# Substitutions in a minibinder against a DUF1799 protein

The target is a DUF1799 domain-containing protein from Burkholderiales.

Target sequence: MRPSDFPEKDVEVWPEHVDACLLFCSVSTQWRVGMGGATGLDYPAVFATLDRMYRGKTDEQRDAIFADLQVIERAALEHLNESS

Starting minibinder: SNNFTFQDLLKIFIKFFQKEEKEYKAKGSKIALKAAKEAAEIANFLKEVAAIPDPNEQLKALKKQAAEYKAEGAHSQFLLVSFLIYQLQKEMAQ

Predicted starting complex, target first:
């Protein structure tokens, strides 16, 4: 049973909490690197993978997964940049 | 970096699920509180795994949880834990 089974008050997006983690694992080698180290994930690679992995989801669901991915991206960047 | 270790992934995902728990709790709806509970349960499990010093015991805990998720029909959680099992097994084989 998915959250989308709830009544239709608004556009309701209920991403699976883990979908973004699975996406992150699939793209975790695709980082942009600047002069000070990693600066973010390679979004063209992210979008291609997102479209492939979650083709059966709606655009709204994929957008929510991408938003969660960006939260994970920030956590990963903090982890990478703790080398001080 | 491009080579996140198993411990790196645990730390990143614990932080993510703890943040998700807080955000959903702040929304306060019945749906949001359910999502917060699920996020907290995943974060707590990953913290338990991270606290285990022996990789063989970590693997045993992951396999047990994967079996429980599979039995419950929690397919996404099963896939996530299965990936973590794969990552840990790969590192143990080095």
């Amino acid at each position: 049973m998915r959250p989308s089974d709830f009544p239709e008050k608004d556009v309701e997006v209920w991403p699976e909490h883990v979908d973004a983690c699975l996406l992150f694992c699939s793209v975790s080698t695709q980082w942009r690197v600047g002069m000070g180290g990693a600066t973010g994930l390679d979004y063209p690679a992210v979008f291609a993978t997102l479209d492939r992995m979650y083709r059966g989801k709606t655009d709204e669901q994929r957008d929510a997964i991408f938003a969660d991915l960006q939260v994970i991206e920030r956590a990963a960047l903090e982890h990478l940049n703790e080398s001080s | 970096s491009n080579n996140f270790t198993f411990q790196d992934l645990l730390k990143i995902f614990i932080k993510f699920f703890q943040k998700e728990e807080k955000e959903y709790k702040a929304k306060g709806s019945k749906i949001a509180l359910k999502a917060a509970k699920e996020a907290a349960e995943i974060a707590n499990f990953l913290k338990e795994v991270a606290a285990i010093p022996d990789p063989n015991e970590q693997l045993k805990a992951l396999k047990k949880q994967a079996a429980e998720y599979k039995a419950e029909g929690a397919h996404s959680q099963f896939l996530l834990v299965s990936f973590l099992i794969y990552q840990l097994q790969k590192e143990m084989a080095q």

All structures here, and all effects of substitutions on binding, are computed rather than measured.

## Trial 1: S1->F/F13->W

What happens when the binder's first residue becomes phenylalanine and F13 in helix 1 grows to tryptophan?

Predicted binding is weaker, and the starting design remains the incumbent. S1 only grazes target L80, whereas F13 lies against target C21, F24 and C25. The variant cannot be placed reliably on the target. Tryptophan may be too large for this site, but the two substitutions are not tested separately.

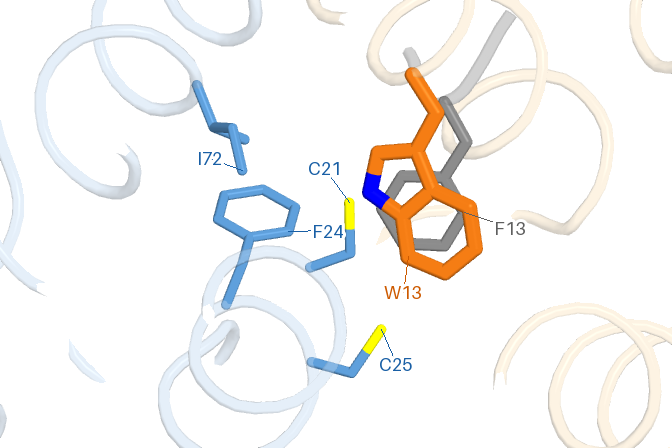
F13->W with target C21, F24, C25 and I72, showing the old side chain in gray, the new in orange and target residues in blue. These views use one predicted model apiece and draw its polar contacts as dashes; the text counts only contacts that most of the models share.

## Trial 2: A32->L/A35->W

How does the binder fare with two helix 2 alanines enlarged to leucine and tryptophan?

It ranks about level, so both alanines stay. Position 32 makes no lasting contact in either form. A35 rests on target W14, while W35 only brushes target V11 and V13. Binder E38, I42 and Q77 meet W14 instead, which may even out the exchange.

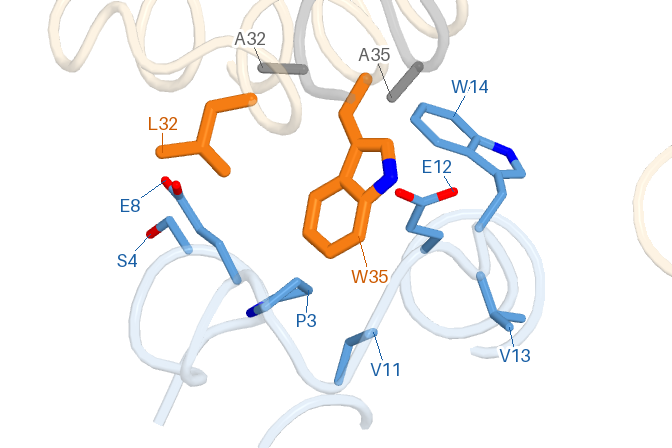
A32->L/A35->W near target V11, V13 and W14.

## Trial 3: F83->E

What comes of trading a phenylalanine in helix 4 for glutamate?

The predicted gain is large, and the variant becomes the incumbent. F83 touches target C25; E83 reaches both C25 and L22. Binder I12 picks up target A75, L79 leaves target L22, and K19 no longer sits near the like-charged target R74. Position 83 may be partly exposed, suiting a polar side chain that water can surround better than an aromatic ring.

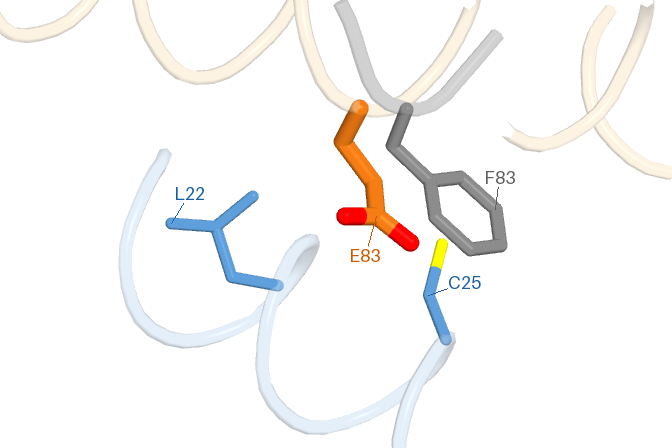
F83->E beside target L22 and C25.

## Trial 4: E83->W

And if the same position takes tryptophan?

This is a far poorer predicted binder, so E83 stays. W83 keeps target C25 but loses L22, and the binder shifts, parting I12 from target A75 and both Y24 and A35 from target W14. With two aromatics now trailing glutamate, a bulky ring here seems to interfere with how the binder seats.

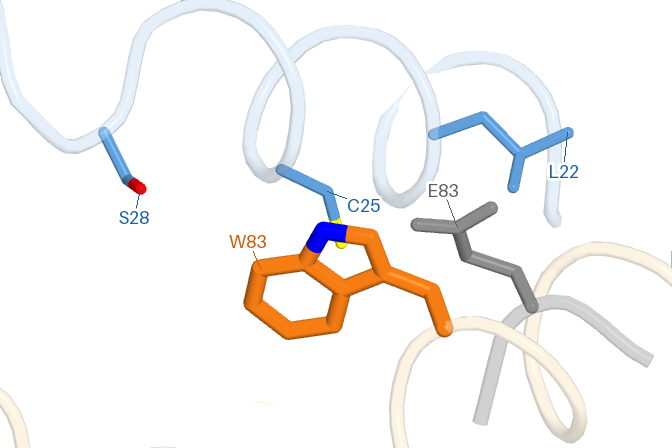
E83->W with target L22, C25 and S28.

## Trial 5: K15->E/F16->N

How does helix 1 respond to a charge reversal at 15 and asparagine at 16?

The design ranks far lower and is dropped. K15 lies on target A75 and forms a salt bridge with target E78; E15 loses the bridge and hardly reaches A75. F16 spans target H17, C21, D68, V71 and I72, of which N16 retains just I72, and the binder moves. Lost charge pairing and lost packing could both contribute.

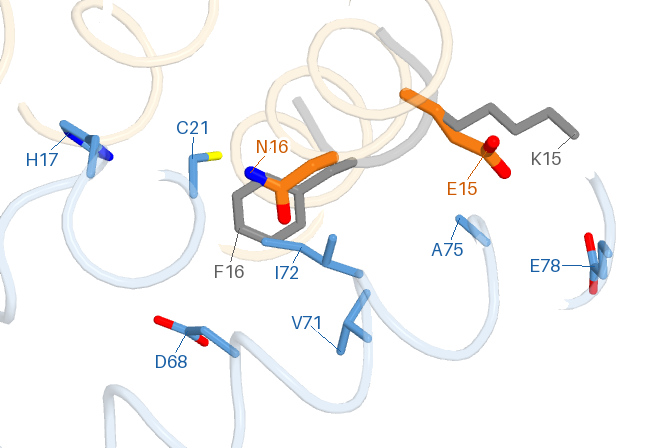
K15->E/F16->N among target H17, C21, D68, V71, I72, A75 and E78.

## Trial 6: E38->R

Does reversing the charge at position 38 in helix 2 matter?

Predicted binding is essentially unchanged, and E38 is kept. Glutamate skims target V13, while arginine lies along target V11 and E12 and hydrogen-bonds to the E12 backbone. These contacts may only just repay the cost of holding a long, flexible side chain still.

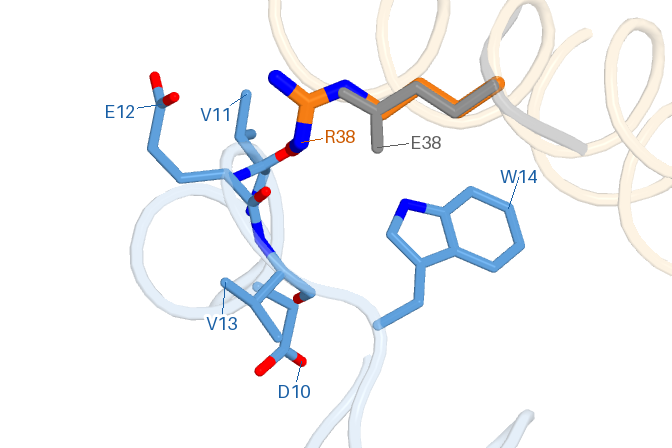
E38->R alongside target residues D10 through W14.

## Trial 7: K11->I

What is the effect of isoleucine in place of lysine at position 11 in helix 1?

The result is a better predicted binder and the new incumbent. K11 makes only glancing contact with target H79, whereas I11 packs against it. A branched, nonpolar side chain plausibly settles on the histidine ring more readily than lysine does, at least in this version of the interface.

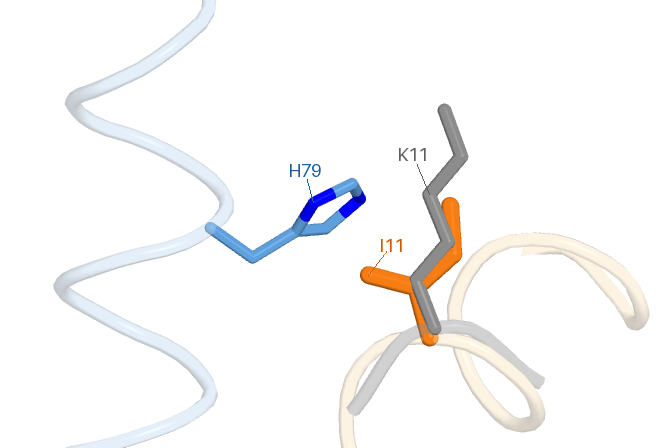
K11->I next to target H79.

## Trial 8: F13->D

What follows when F13 in helix 1 becomes aspartate?

A large predicted loss follows, and F13 stays. In the incumbent its ring covers target C21, F24, C25 and I72. The variant has no dependable bound structure, so its contacts are unknown. Aspartate probably leaves this hydrophobic patch unfilled, and burying its charge would mean shedding water with no partner to compensate.

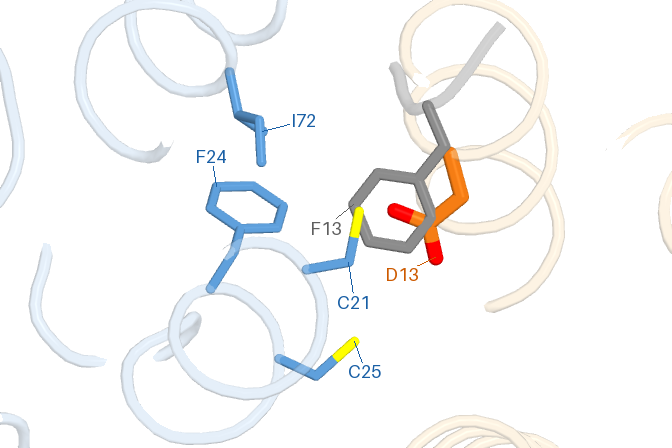
F13->D amid target C21, F24, C25 and I72.

## Trial 9: F16->H

How does histidine compare with phenylalanine at position 16 in helix 1?

Predicted binding is much weaker, and the incumbent stands. H16 holds target C21 and I72 but gives up H17, D68 and V71. Binder E20 gains a hydrogen bond to target H17, while K15 comes off target A75 and E38 off target V11. This single substitution shows that position 16 matters by itself, apparently needing a larger, less polar ring than histidine's.

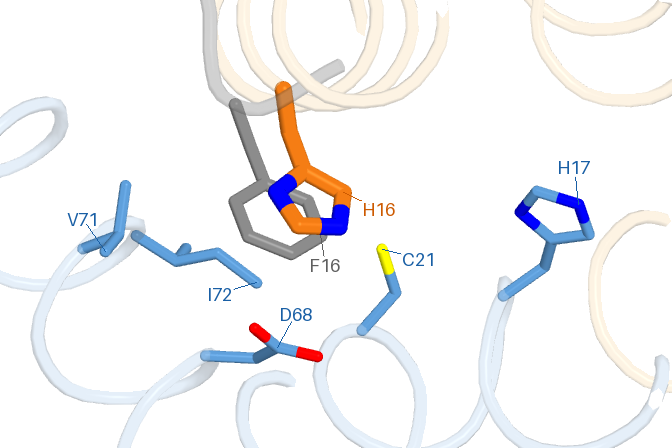
F16->H with target H17, C21, D68, V71 and I72.

## Trial 10: E38->D/E83->L

What if E38 in helix 2 shortens to aspartate while E83 in helix 4 becomes leucine?

The pair ranks lower and is set aside. Position 38 moves from target V11 to W14. L83 touches target L22 and C25 just as glutamate does, and binder F13 loses target I72. A preference for polarity at 83 would fit the earlier trials, but either substitution could be responsible.

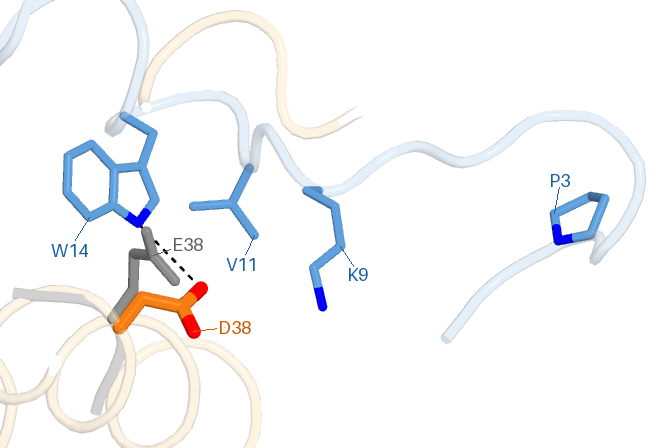
E38->D near target P3, K9, V11 and W14.

## Trial 11: F16->Y/H75->E

Where does a design rank with tyrosine at 16 in helix 1 and glutamate at 75 in helix 4?

It ranks alongside the incumbent, which is retained. Y16 preserves the packing on target H17, C21, V71 and I72, loses D68 and adds a hydrogen bond to H17. Position 75 goes from grazing target E12 to no stable contact. Tyrosine contains phenylalanine's six-membered ring, which likely lets it cover surface that histidine and asparagine miss.

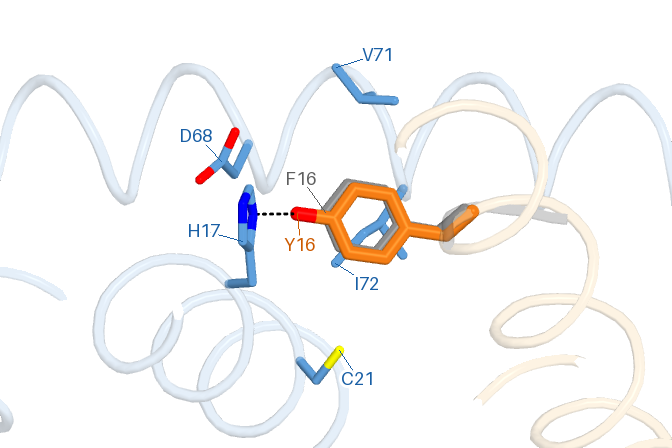
F16->Y facing target H17, C21, D68, V71 and I72.

## Trial 12: I31->E

What does a glutamate do in place of I31 in helix 2?

There is no clear predicted gain or loss, and I31 remains. Isoleucine leans on target W14, while glutamate finds no consistent partner. Elsewhere, binder E20 gains a hydrogen bond to target H17 and E38 leaves target V11. The contact from position 31 appears dispensable.

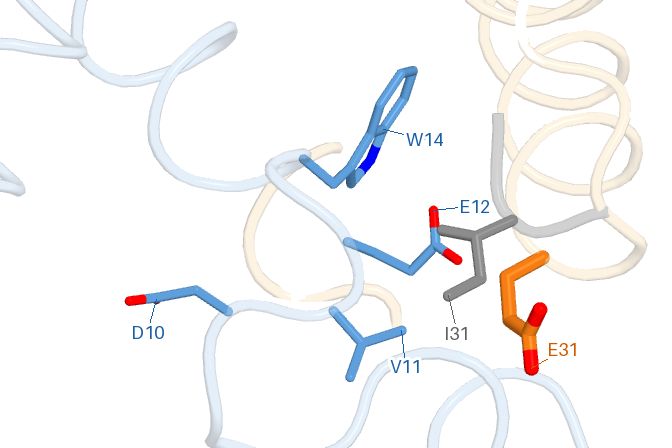
I31->E near target D10, V11, E12 and W14.

## Trial 13: I12->T/A39->F

What results from threonine at 12 in helix 1 together with phenylalanine at 39 in helix 2?

Predicted binding is stronger, and both substitutions enter the incumbent. A39 has no regular contact, but F39 reaches target V13, W14 and H17. T12 keeps isoleucine's contacts with target F24 and A76 and exchanges H79 for A75.

The binder also repositions. Its F17 meets target W14, and K19 gains target A75 and a salt bridge to target E78. Meanwhile F16 leaves target D68, and Y24 loses target W14 and its hydrogen bond to target H17. Filling unused space with the F39 ring is a reasonable explanation, though neither substitution is tested alone.

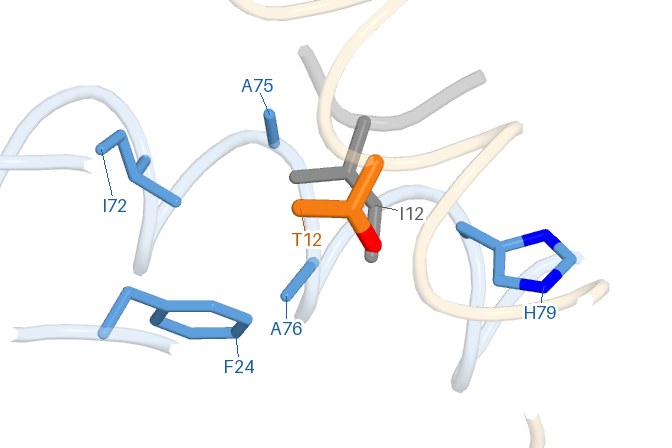
I12->T with target F24, I72, A75, A76 and H79.

## Trial 14: I11->K/L79->A

What happens if lysine returns to position 11 and L79 in helix 4 shrinks to alanine?

The ranking hardly moves, so I11 and L79 are kept. Leucine and alanine alike only brush target V18 and L22, and binder L80 gains contact with V18. Lysine now packs against target H79, as isoleucine does. The advantage in trial 7 may therefore depend on how the binder sits, although the second substitution clouds the comparison.

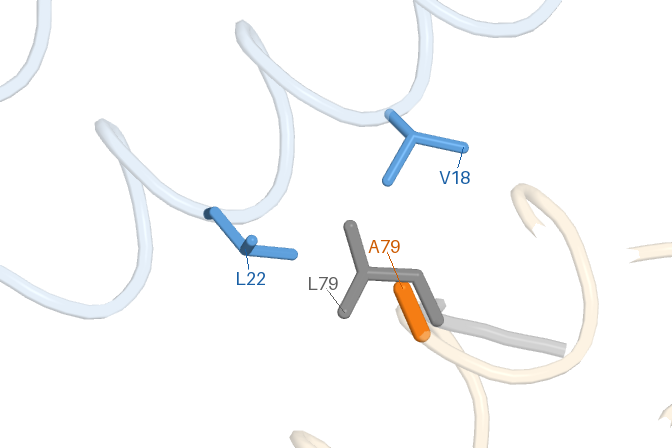
L79->A beside target V18 and L22.

## Trial 15: I31->V/F39->Y

How do valine at 31 and tyrosine at 39, both in helix 2, affect the design?

It is a comparable predicted binder, and the incumbent holds. V31 rests on target D10, which I31 scarcely reaches. Y39 keeps the ring contacts with target V13, W14 and H17 and hydrogen-bonds to H17. However, binder E20 loses its own bond to H17, and K19 loses target A75 and the salt bridge to target E78. These changes may cancel.

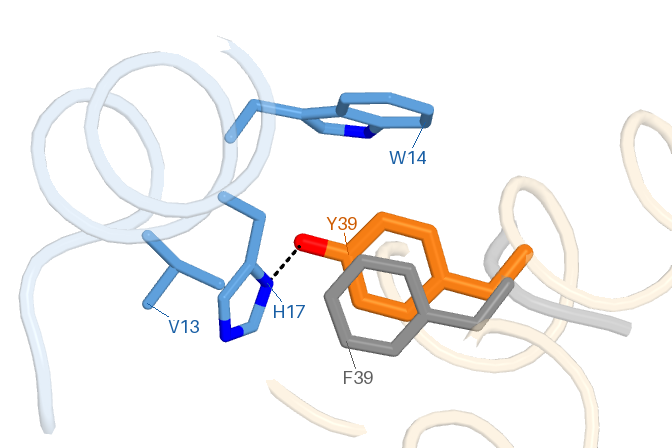
F39->Y against target V13, W14 and H17.

## Trial 16: E83->S

What does serine do at position 83 in helix 4?

Predicted binding stays about the same, and E83 is retained. Glutamate lies against target L22 and C25, while serine merely grazes L22. Since neither that packing nor the charge seems necessary, the gain in trial 3 probably comes mostly from removing phenylalanine.

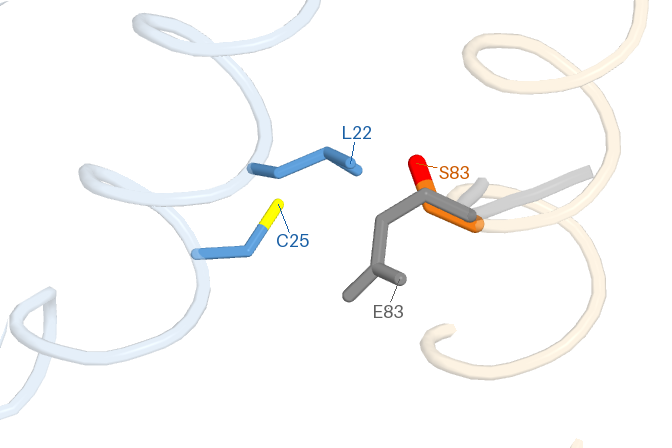
E83->S beside target L22 and C25.

## The design with K11->I/I12->T/A39->F/F83->E

The best design overall is the incumbent from trial 13, a far better predicted binder than the start.

Final sequence: SNNFTFQDLLITFIKFFQKEEKEYKAKGSKIALKAAKEFAEIANFLKEVAAIPDPNEQLKALKKQAAEYKAEGAHSQFLLVSELIYQLQKEMAQ

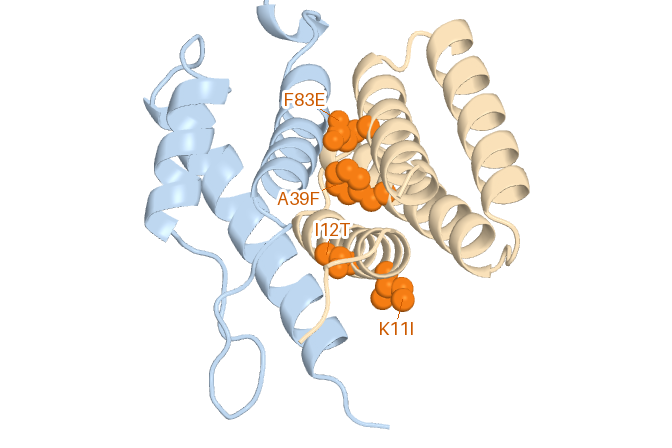
The final complex, with the target in pale blue, the binder in pale orange and side chains that differ from the start as orange spheres.

## What the predictions favor

Helix 1 carries the center of the modelled interface. The predictions favor phenylalanine at binder position 13, against target C21, F24, C25 and I72, and phenylalanine or tyrosine at 16, against target H17, C21, V71 and I72. Nearby, binder D8 and I11 meet target H79, while K15 and K19 pair with target E82 and E78. Binder F4, never varied, covers a patch that includes target F24, W31 and L80.

On helix 2, the favored designs place phenylalanine or tyrosine at 39 against target V13, W14 and H17, in combination with threonine at 12 on helix 1. On helix 4, they carry a polar residue, glutamate or serine, at 83. Positions 31, 32, 35, 75 and 79 appear tolerant of the substitutions tried, and position 38 accepts arginine.

The predictions argue against aspartate, and possibly tryptophan, at 13, smaller polar side chains at 16, and aromatic rings, perhaps also leucine, at 83.